# Side-chain preferences of a minibinder against a head-tail adaptor protein

A phenylalanine on the first helix of the target, a head-tail adaptor protein, stands out in a nonpolar site bordered by arginines and aspartates. A 64-residue minibinder meets this site mainly through its first and third helices. All structures and outcomes here are computed, not measured.

Target sequence: MATLKQRFNSLAERLFERFESVAVTASFVEPGQLDPITGEEVAPGTDSDPISMQRPQLDQKAREAFGMATDEFLLIALVRTVPEEPVAHRTGVVVDGVRYELKAVGKDPAGATYRLRCAGGA

Starting binder: NEEEEKKEIKELFKEIAELGYEAAEENGGDKKKADKIIKKYKKKPTKQSILTFRFIVMNIFFDQ

This is the structural model for those sequences.
């Protein structure tokens, strides 16, 4: 018998499949690595392949409940479509050619999706 | 067609609502608050608002 969390996870998968028409396409961006002593680049930055994500629209009351600033928005991604867990304040996300900072990264309580709090745009 | 899509969206909202009520009950949440939130989002079922509804239900009603 399916647990409540399993039913929510199945629902998340179904919504991504059924409503791709309102999804956004985003890529993660990792910064390059520098030698901390010499300052020389030892690894270049990388971009992920495009990932289909959801951008739920939250009214002011919901934004306040989640502690979101005016210039912030959420992206939701299926965990199984994300090859490596993004890291807040390091991994960026590009949407429509604009790079945003990840202020927070978490999973929903049932575990099927990441919650990505994005800010900036410069 | 549009009418079939609207029916499907409404059925999915109902399913999310049912899961939301079950989550609120299982996690000892405020049932009056949960009912108010669920009723708010069910009033305007669209492709975009269903994304918000699922997010709200999952992250408010499973909140620790």
């Amino acid at each position: 018998m399916a647990t409540l969390k399993q039913r929510f996870n199945s629902l998340a998968e179904r919504l991504f499949e059924r409503f791709e028409s309102v999804a956004v396409t985003a890529s993660f961006v990792e910064p390059g690595q520098l030698d901390p002593i010499t300052g020389e680049e030892v690894a270049p930055g990388t971009d992920s392949d495009p990932i289909s994500m959801q951008r739920p629209q939250l009214d002011q009351k919901a934004r306040e409940a989640f502690g979101m600033a005016t210039d912030e928005f959420l992206l939701i991604a299926l965990v199984r479509t994300v090859p490596e867990e993004p890291v807040a304040h390091r991994t960026g996300v590009v949407v429509d050619g604009v790079r945003y900072e990840l202020k927070a990264v978490g999973k929903d309580p049932a575990g099927a999706t990441y919650r990505l709090r994005c800010a900036g745009g410069a | 067609n549009e009418e079939e899509e609207k029916k499907e969206i409404k059925e999915l909202f109902k399913e999310i609502a049912e899961l939301g009520y079950e989550a609120a009950e299982e996690n000892g949440g405020d049932k009056k608050k949960a009912d108010k939130i669920i009723k708010k989002y069910k009033k305007k079922p669209t492709k975009q608002s269903i994304l918000t509804f699922r997010f709200i239900v999952m992250n408010i009603f499973f909140d620790q």

Residues spelled out in full belong to the binder, and three-letter names denote the target's. Each candidate is made from, and compared with, the best design so far; its substitutions are carried forward only where stated.

## The paired binding helices

Candidate 1 changes arginine 54 to glutamine, phenylalanine 55 to methionine and asparagine 59 to histidine. These third-helix residues respectively pair with the target's Asp108, nestle among Leu58, Phe66, Leu74 and Ile76, and hydrogen-bond to Arg115. With these substitutions, the binder is predicted to grip the target far worse. Methionine keeps much of the packing, but the salt bridge and hydrogen bond vanish, and the losses probably add up.

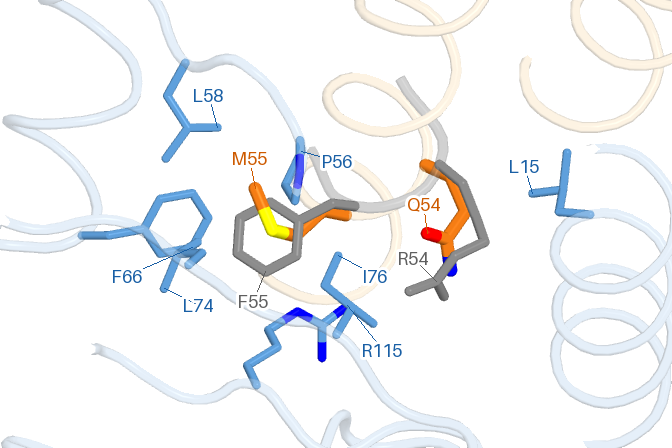
Phenylalanine 55 to methionine and arginine 54 to glutamine near Leu15 and Phe66, with old side chains gray, new ones orange and target residues blue. Each close-up shows one of several predicted models, with close polar atoms joined by dashes; a bond that most other predictions lack is treated as absent in the text.

Candidate 2 changes leucine 19 to aspartate, on the first helix against Arg7 and Phe8, and isoleucine 60 to leucine, against Phe66. In their presence, modelled binding appears diminished. Aspartate pairs with Arg7, while leucine 60 loses Phe66. The salt bridge may not repay placing a charge beside Phe8.

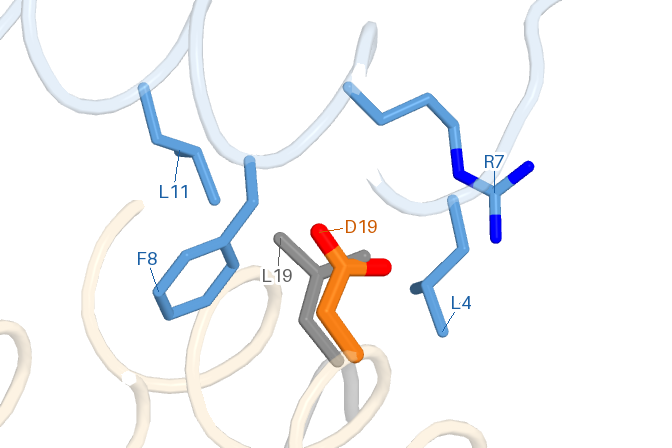
Leucine 19 to aspartate near Arg7 and Phe8.

Candidate 3 changes glutamate 15 to glutamine, glutamine 48 to leucine, isoleucine 56 to arginine and valine 57 to alanine. The originals contact Arg14, the Arg55 backbone, Phe66 and Phe8, respectively. As far as predicted binding goes, the set is neutral. Those contacts disappear, perhaps offset by new ones with Leu11, Val22 and Leu58.

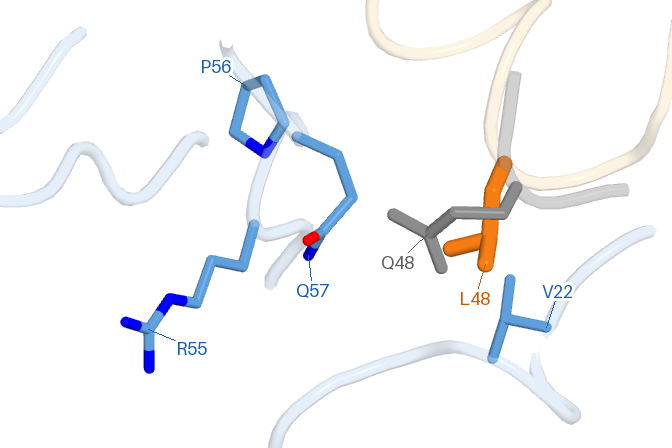
Glutamine 48 to leucine near Val22 and Arg55.

Candidate 4 changes glutamine 48 to serine, methionine 58 to isoleucine and phenylalanine 62 to tyrosine. The glutamine bonds to the Arg55 backbone, and the others lie against Phe8 and Pro109. Predicted affinity improves over the best design so far, and all three are carried forward. Tyrosine reaches Ala110, which isoleucine relinquishes, and serine only grazes Gln57. A better fit around Phe8 is plausible, although no substitution is isolated.

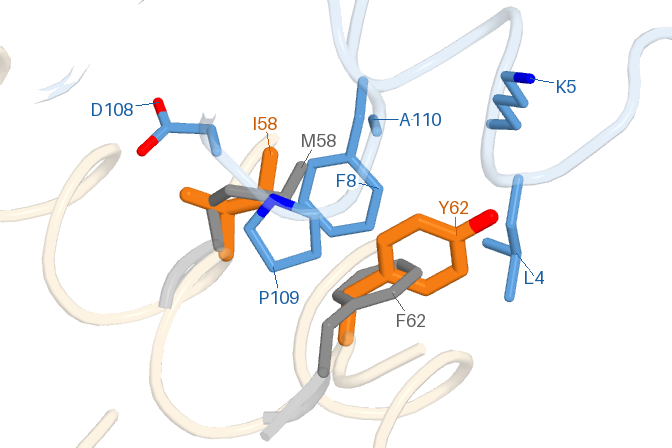
Phenylalanine 62 to tyrosine and methionine 58 to isoleucine near Phe8 and Pro109.

## The third helix and its flanks

Candidate 5 changes alanine 23 to tryptophan, isoleucine 50 to threonine and arginine 54 to valine. Alanine touches Phe8, isoleucine touches Phe19, and arginine spans Leu11, Ala12 and Leu15 while pairing with Asp108. This binder is expected to grip far worse. Tryptophan meets Leu4 and Lys5, and threonine keeps Phe19, but valine retains only Leu15, suggesting that it is too short.

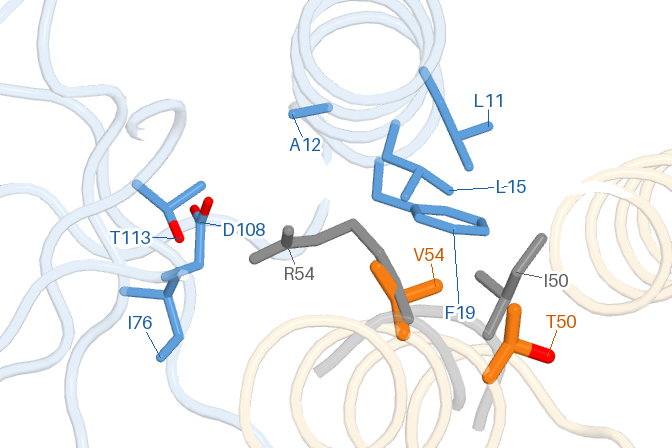
Arginine 54 to valine and isoleucine 50 to threonine near Leu15, Phe19 and Asp108.

Candidate 6 changes glutamate 26 to aspartate, beside Leu4, and lysine 47 to asparagine, against Phe19 and Val22. With this pair present, computed binding appears diminished. Aspartate scarcely reaches Leu4 and asparagine loses Val22, so reduced packing at the edges may be responsible.

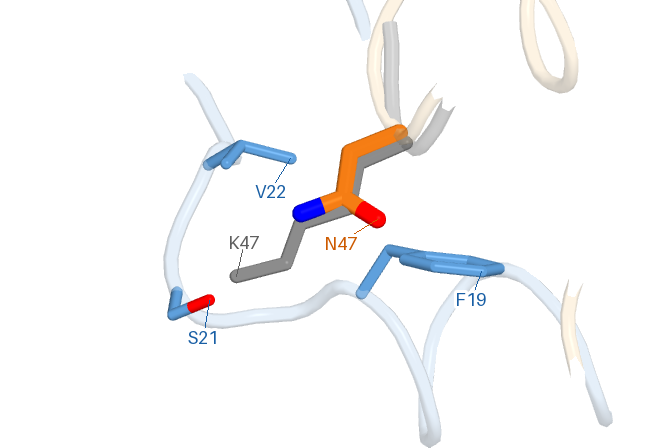
Lysine 47 to asparagine near Phe19 and Val22.

Candidate 7 changes glutamate 5 to lysine, leucine 51 to phenylalanine, asparagine 59 to glutamine and tyrosine 62 to isoleucine. Glutamate has no stable contact, leucine touches the target's Gln54, asparagine bonds to Asp108 and Arg115, and tyrosine lies between the target's first helix and Pro109. For predicted binding, the combination is strongly detrimental. Phenylalanine gains contacts, but glutamine loses the hydrogen bonds and isoleucine keeps only Phe8, which probably outweighs the gain.

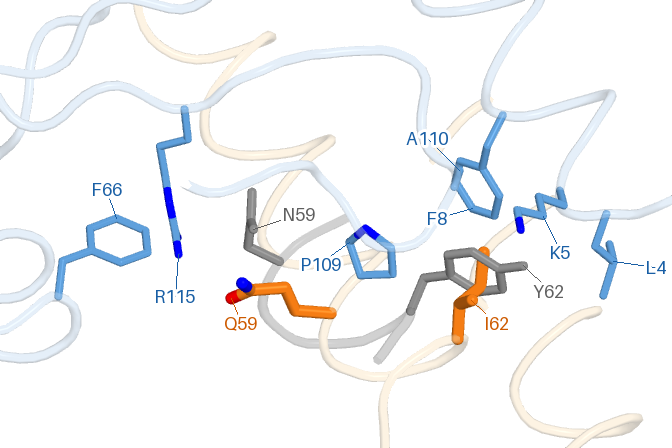
Tyrosine 62 to isoleucine and asparagine 59 to glutamine near Phe8, Pro109 and Arg115.

Candidate 8 changes lysine 6 to leucine, leucine 51 to isoleucine, arginine 54 to phenylalanine and phenylalanine 55 to leucine. Lysine lies off the interface; the others engage Gln54, Asp108 and the Phe66 pocket, respectively. Predicted affinity is roughly retained. The new ring covers Phe8, Leu11, Ala12 and Leu15, suggesting that broad packing can replace the salt bridge. Leucine 55 still reaches Phe66 and Ile76.

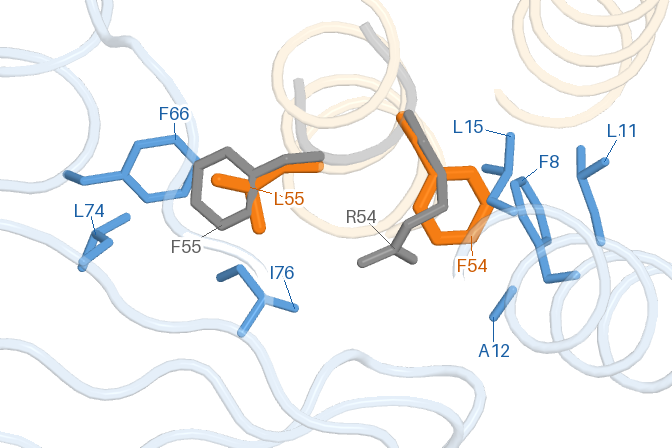
Phenylalanine 55 to leucine and arginine 54 to phenylalanine near Phe66 and Leu15.

Candidate 9 changes leucine 19 to valine, alanine 23 to glycine, lysine 40 to leucine and lysine 47 to histidine. The first two touch Phe8, lysine 40 pairs with Asp59 from the second helix, and lysine 47 rests on Phe19 and Val22. The modelled grip is far worse. No reliable placement emerges, so contacts cannot explain this, though glycine may destabilize the helix.

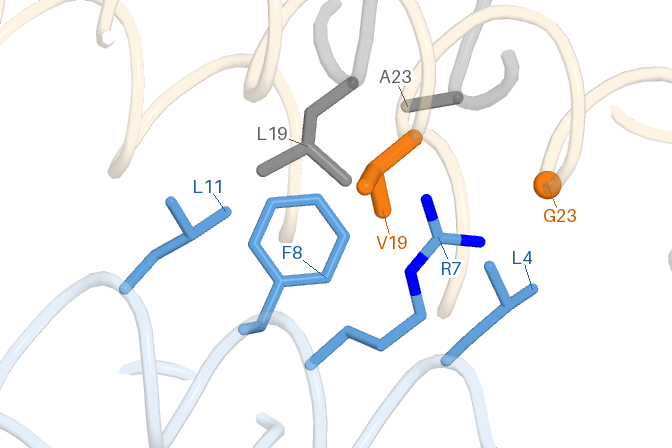
Leucine 19 to valine and alanine 23 to glycine near Phe8.

Candidate 10 changes serine 48 to asparagine, arginine 54 to phenylalanine, phenylalanine 55 to proline and isoleucine 58 to alanine. The originals lie by Gln57, Asp108, Phe66 and Pro109, respectively. In the presence of these substitutions, predicted binding appears greatly diminished. Phenylalanine 54 sits as in candidate 8, but alanine loses Pro109, and proline nearly vacates the pocket and probably distorts the helix.

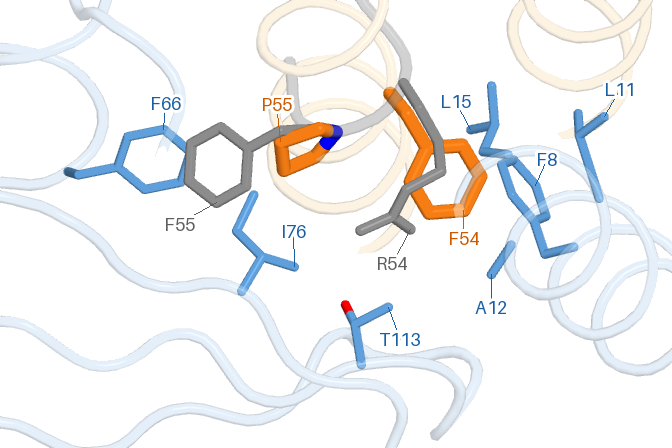
Arginine 54 to phenylalanine and phenylalanine 55 to proline near Leu15 and Phe66.

Candidate 11 changes leucine 51 to tyrosine, beside the target's Gln54; phenylalanine 55 to arginine, in the Phe66 pocket; and isoleucine 58 to tryptophan, against Phe8. As far as computed binding goes, the set is highly detrimental. The binder's position becomes uncertain; buried charge and crowding are possible causes.

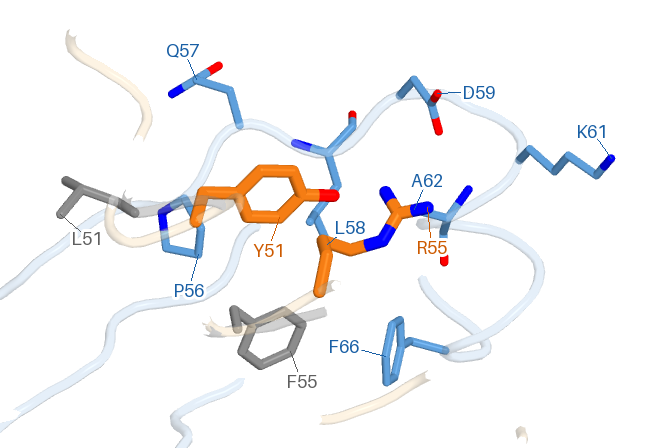
Phenylalanine 55 to arginine and leucine 51 to tyrosine, overlaid on the earlier pose near Leu58 and Phe66.

## The charged rim and the surface within it

Candidate 12 changes glutamate 8 to lysine, at a salt bridge with Arg18, and glutamate 26 to aspartate, beside Leu4. Predicted affinity stays about level. Lysine puts a like charge near Arg18, suggesting that this bridge contributes little. Aspartate keeps Leu4 here, and its tolerance points toward position 47 as the cause in candidate 6.

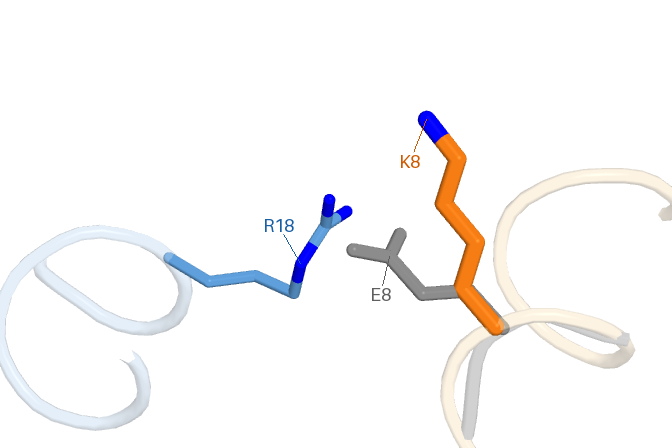
Glutamate 8 to lysine beside Arg18.

Candidate 13 changes glutamate 5 to glycine, isoleucine 50 to methionine, arginine 54 to glutamine and isoleucine 60 to glutamate. The first has no stable partner; the others contact Phe19, Asp108 and Phe66, respectively. With these, the binder is predicted to grip far worse. Each of those contacts is lost. Glutamine touches Leu11 and Leu15, but seemingly supplies neither arginine's charge nor a ring's breadth.

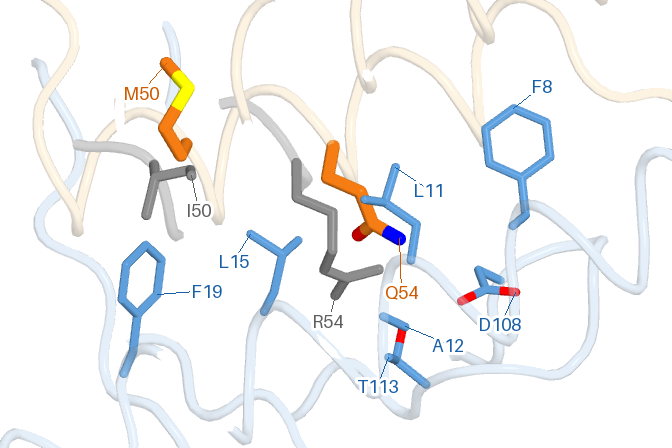
Arginine 54 to glutamine and isoleucine 50 to methionine near Leu15 and Asp108.

Candidate 14 changes glutamate 15 to aspartate, lysine 47 to glutamate and tyrosine 62 to lysine. The originals respectively pair with Arg14, touch Phe19 and Val22, and cover Phe8 and Pro109. Modelled binding appears sharply diminished. No dependable arrangement remains to inspect, although losing the ring at 62 may matter, as in candidate 7.

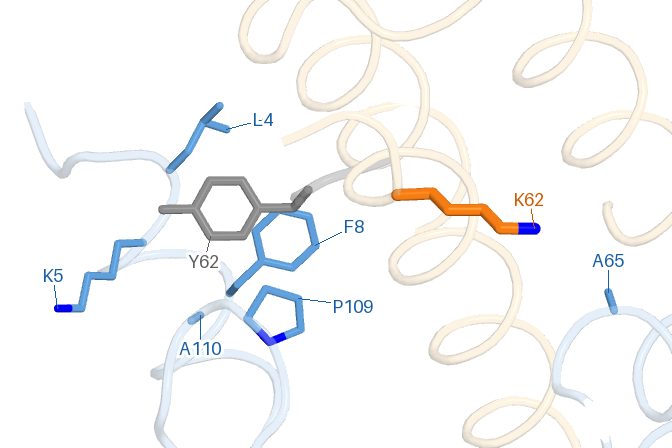
Tyrosine 62 to lysine, overlaid on the earlier pose near Lys5 and Phe8.

Candidate 15 changes leucine 12 to phenylalanine, against Leu15 and Phe19, and glutamine 64 to asparagine, at the terminus grazing Pro109. For predicted binding, the pair is beneficial, and both are carried forward. The ring adds Leu11, Arg14 and Arg18, whereas asparagine remains marginal. Wider coverage of the target's helix is the likelier explanation, though neither substitution is tested alone.

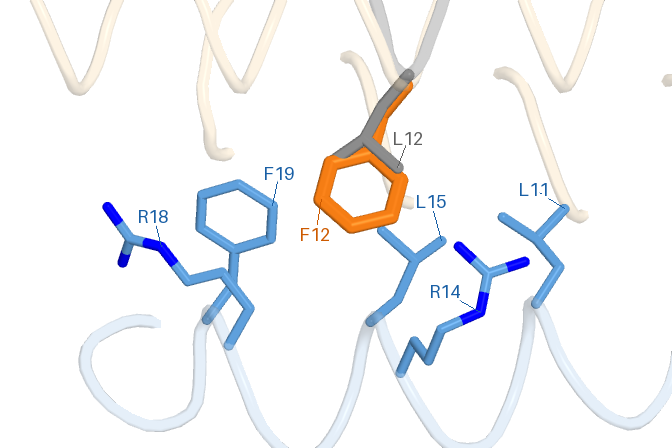
Leucine 12 to phenylalanine among Leu11, Leu15 and Phe19.

Candidate 16 changes leucine 19 to lysine, glutamate 26 to methionine, lysine 40 to asparagine and tyrosine 41 to glutamine. Leucine contacts Arg7, Phe8 and Leu11, glutamate touches Leu4, lysine pairs with Asp59, and tyrosine has no stable target partner. Predicted affinity falls far below that of the best design so far. The complex is too uncertain to interpret, but lysine 19 would plausibly suit neither Arg7 nor its nonpolar neighbors.

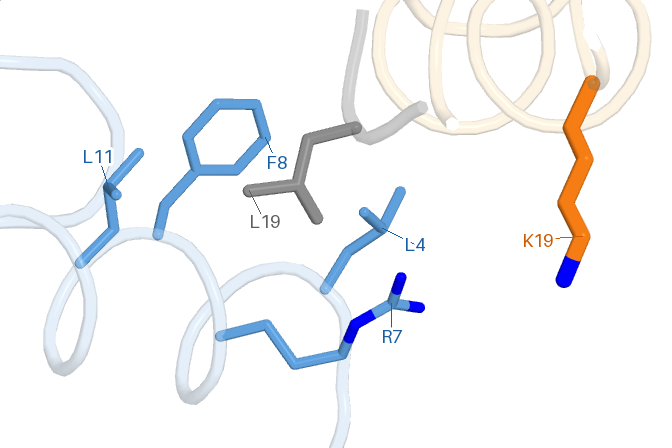
Leucine 19 to lysine, overlaid on the earlier pose near Arg7 and Phe8.

Candidate 17 changes glutamate 11 to aspartate and glycine 29 to lysine, both off the interface, with lysine 47 to proline, against Phe19 and Val22, and leucine 51 to isoleucine, against the target's Gln54. This binder is expected to grip better, and all four are carried forward. The substituted positions keep the same partners, so their contacts do not explain the gain. Proline may steady the start of the third helix; elsewhere, glutamate 18 pairs with Arg7, and threonine 52 and phenylalanine 55 reach Pro56.

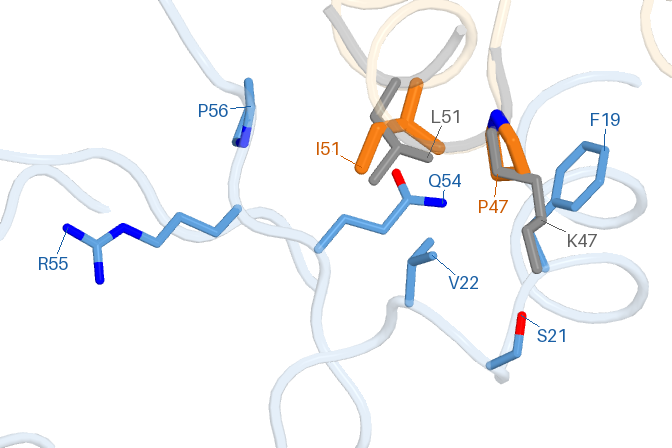
Lysine 47 to proline and leucine 51 to isoleucine near Phe19, Val22 and Gln54.

Candidate 18 changes alanine 34 to leucine, off the interface; threonine 52 to valine, at a hydrogen bond to the Gln57 backbone; and arginine 54 to leucine, at the Asp108 bridge. In their presence, computed binding appears diminished. Valine meets Pro56 and Leu58, and leucine 54 meets Phe8 and Ala12, apparently too little to replace the lost polar bonds.

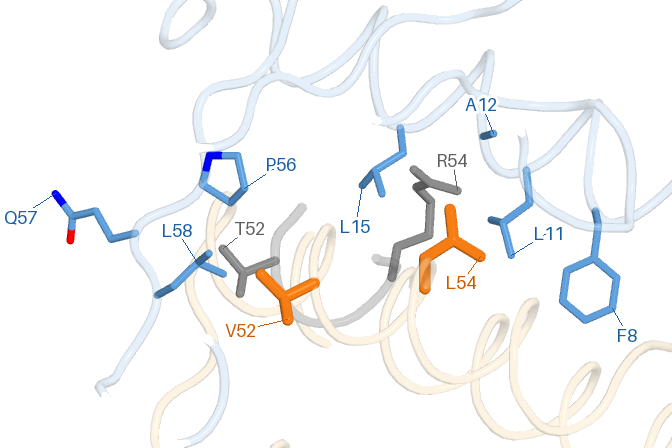
Arginine 54 to leucine and threonine 52 to valine near Phe8 and Gln57.

## The interface as a whole

The best design overall is candidate 17, which inherits the substitutions of candidates 4 and 15. It is predicted to bind far better than the starting binder, with a confidently modelled interface.

Final binder: NEEEEKKEIKDFFKEIAELGYEAAEENGKDKKKADKIIKKYKKKPTPSSIITFRFIVINIFYDN

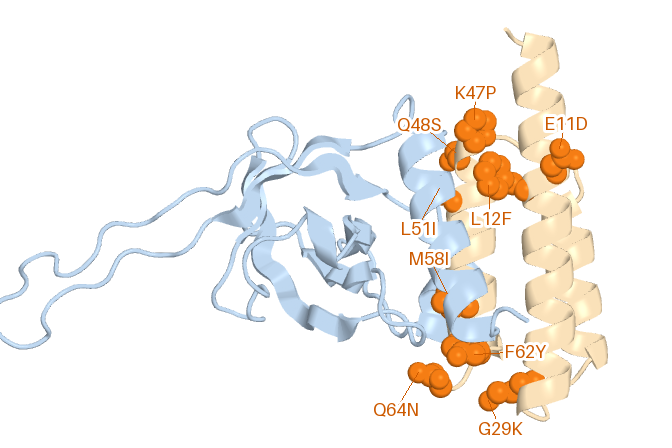
The final complex, with the target pale blue, the binder pale orange and side chains that differ from the start as orange spheres.

The predictions favor nonpolar coverage of the target's first helix, with phenylalanine at binder position 12, leucine at 19, isoleucine at 58 and an aromatic ring at 62. Position 55 suits phenylalanine, or possibly leucine, in the Phe66 pocket. Position 54 suits arginine, which both packs and reaches Asp108, although phenylalanine is tolerated in one combination. Threonine 52 and asparagine 59 supply hydrogen bonds, and proline fits at 47. The rim salt bridges from positions 8 and 15 appear more dispensable.

Because the substitutions come in groups, these preferences are inferences. The predictions argue against charge at 19, proline or arginine at 55, glutamine, valine or leucine at 54, replacing asparagine 59, and removing the ring at 62.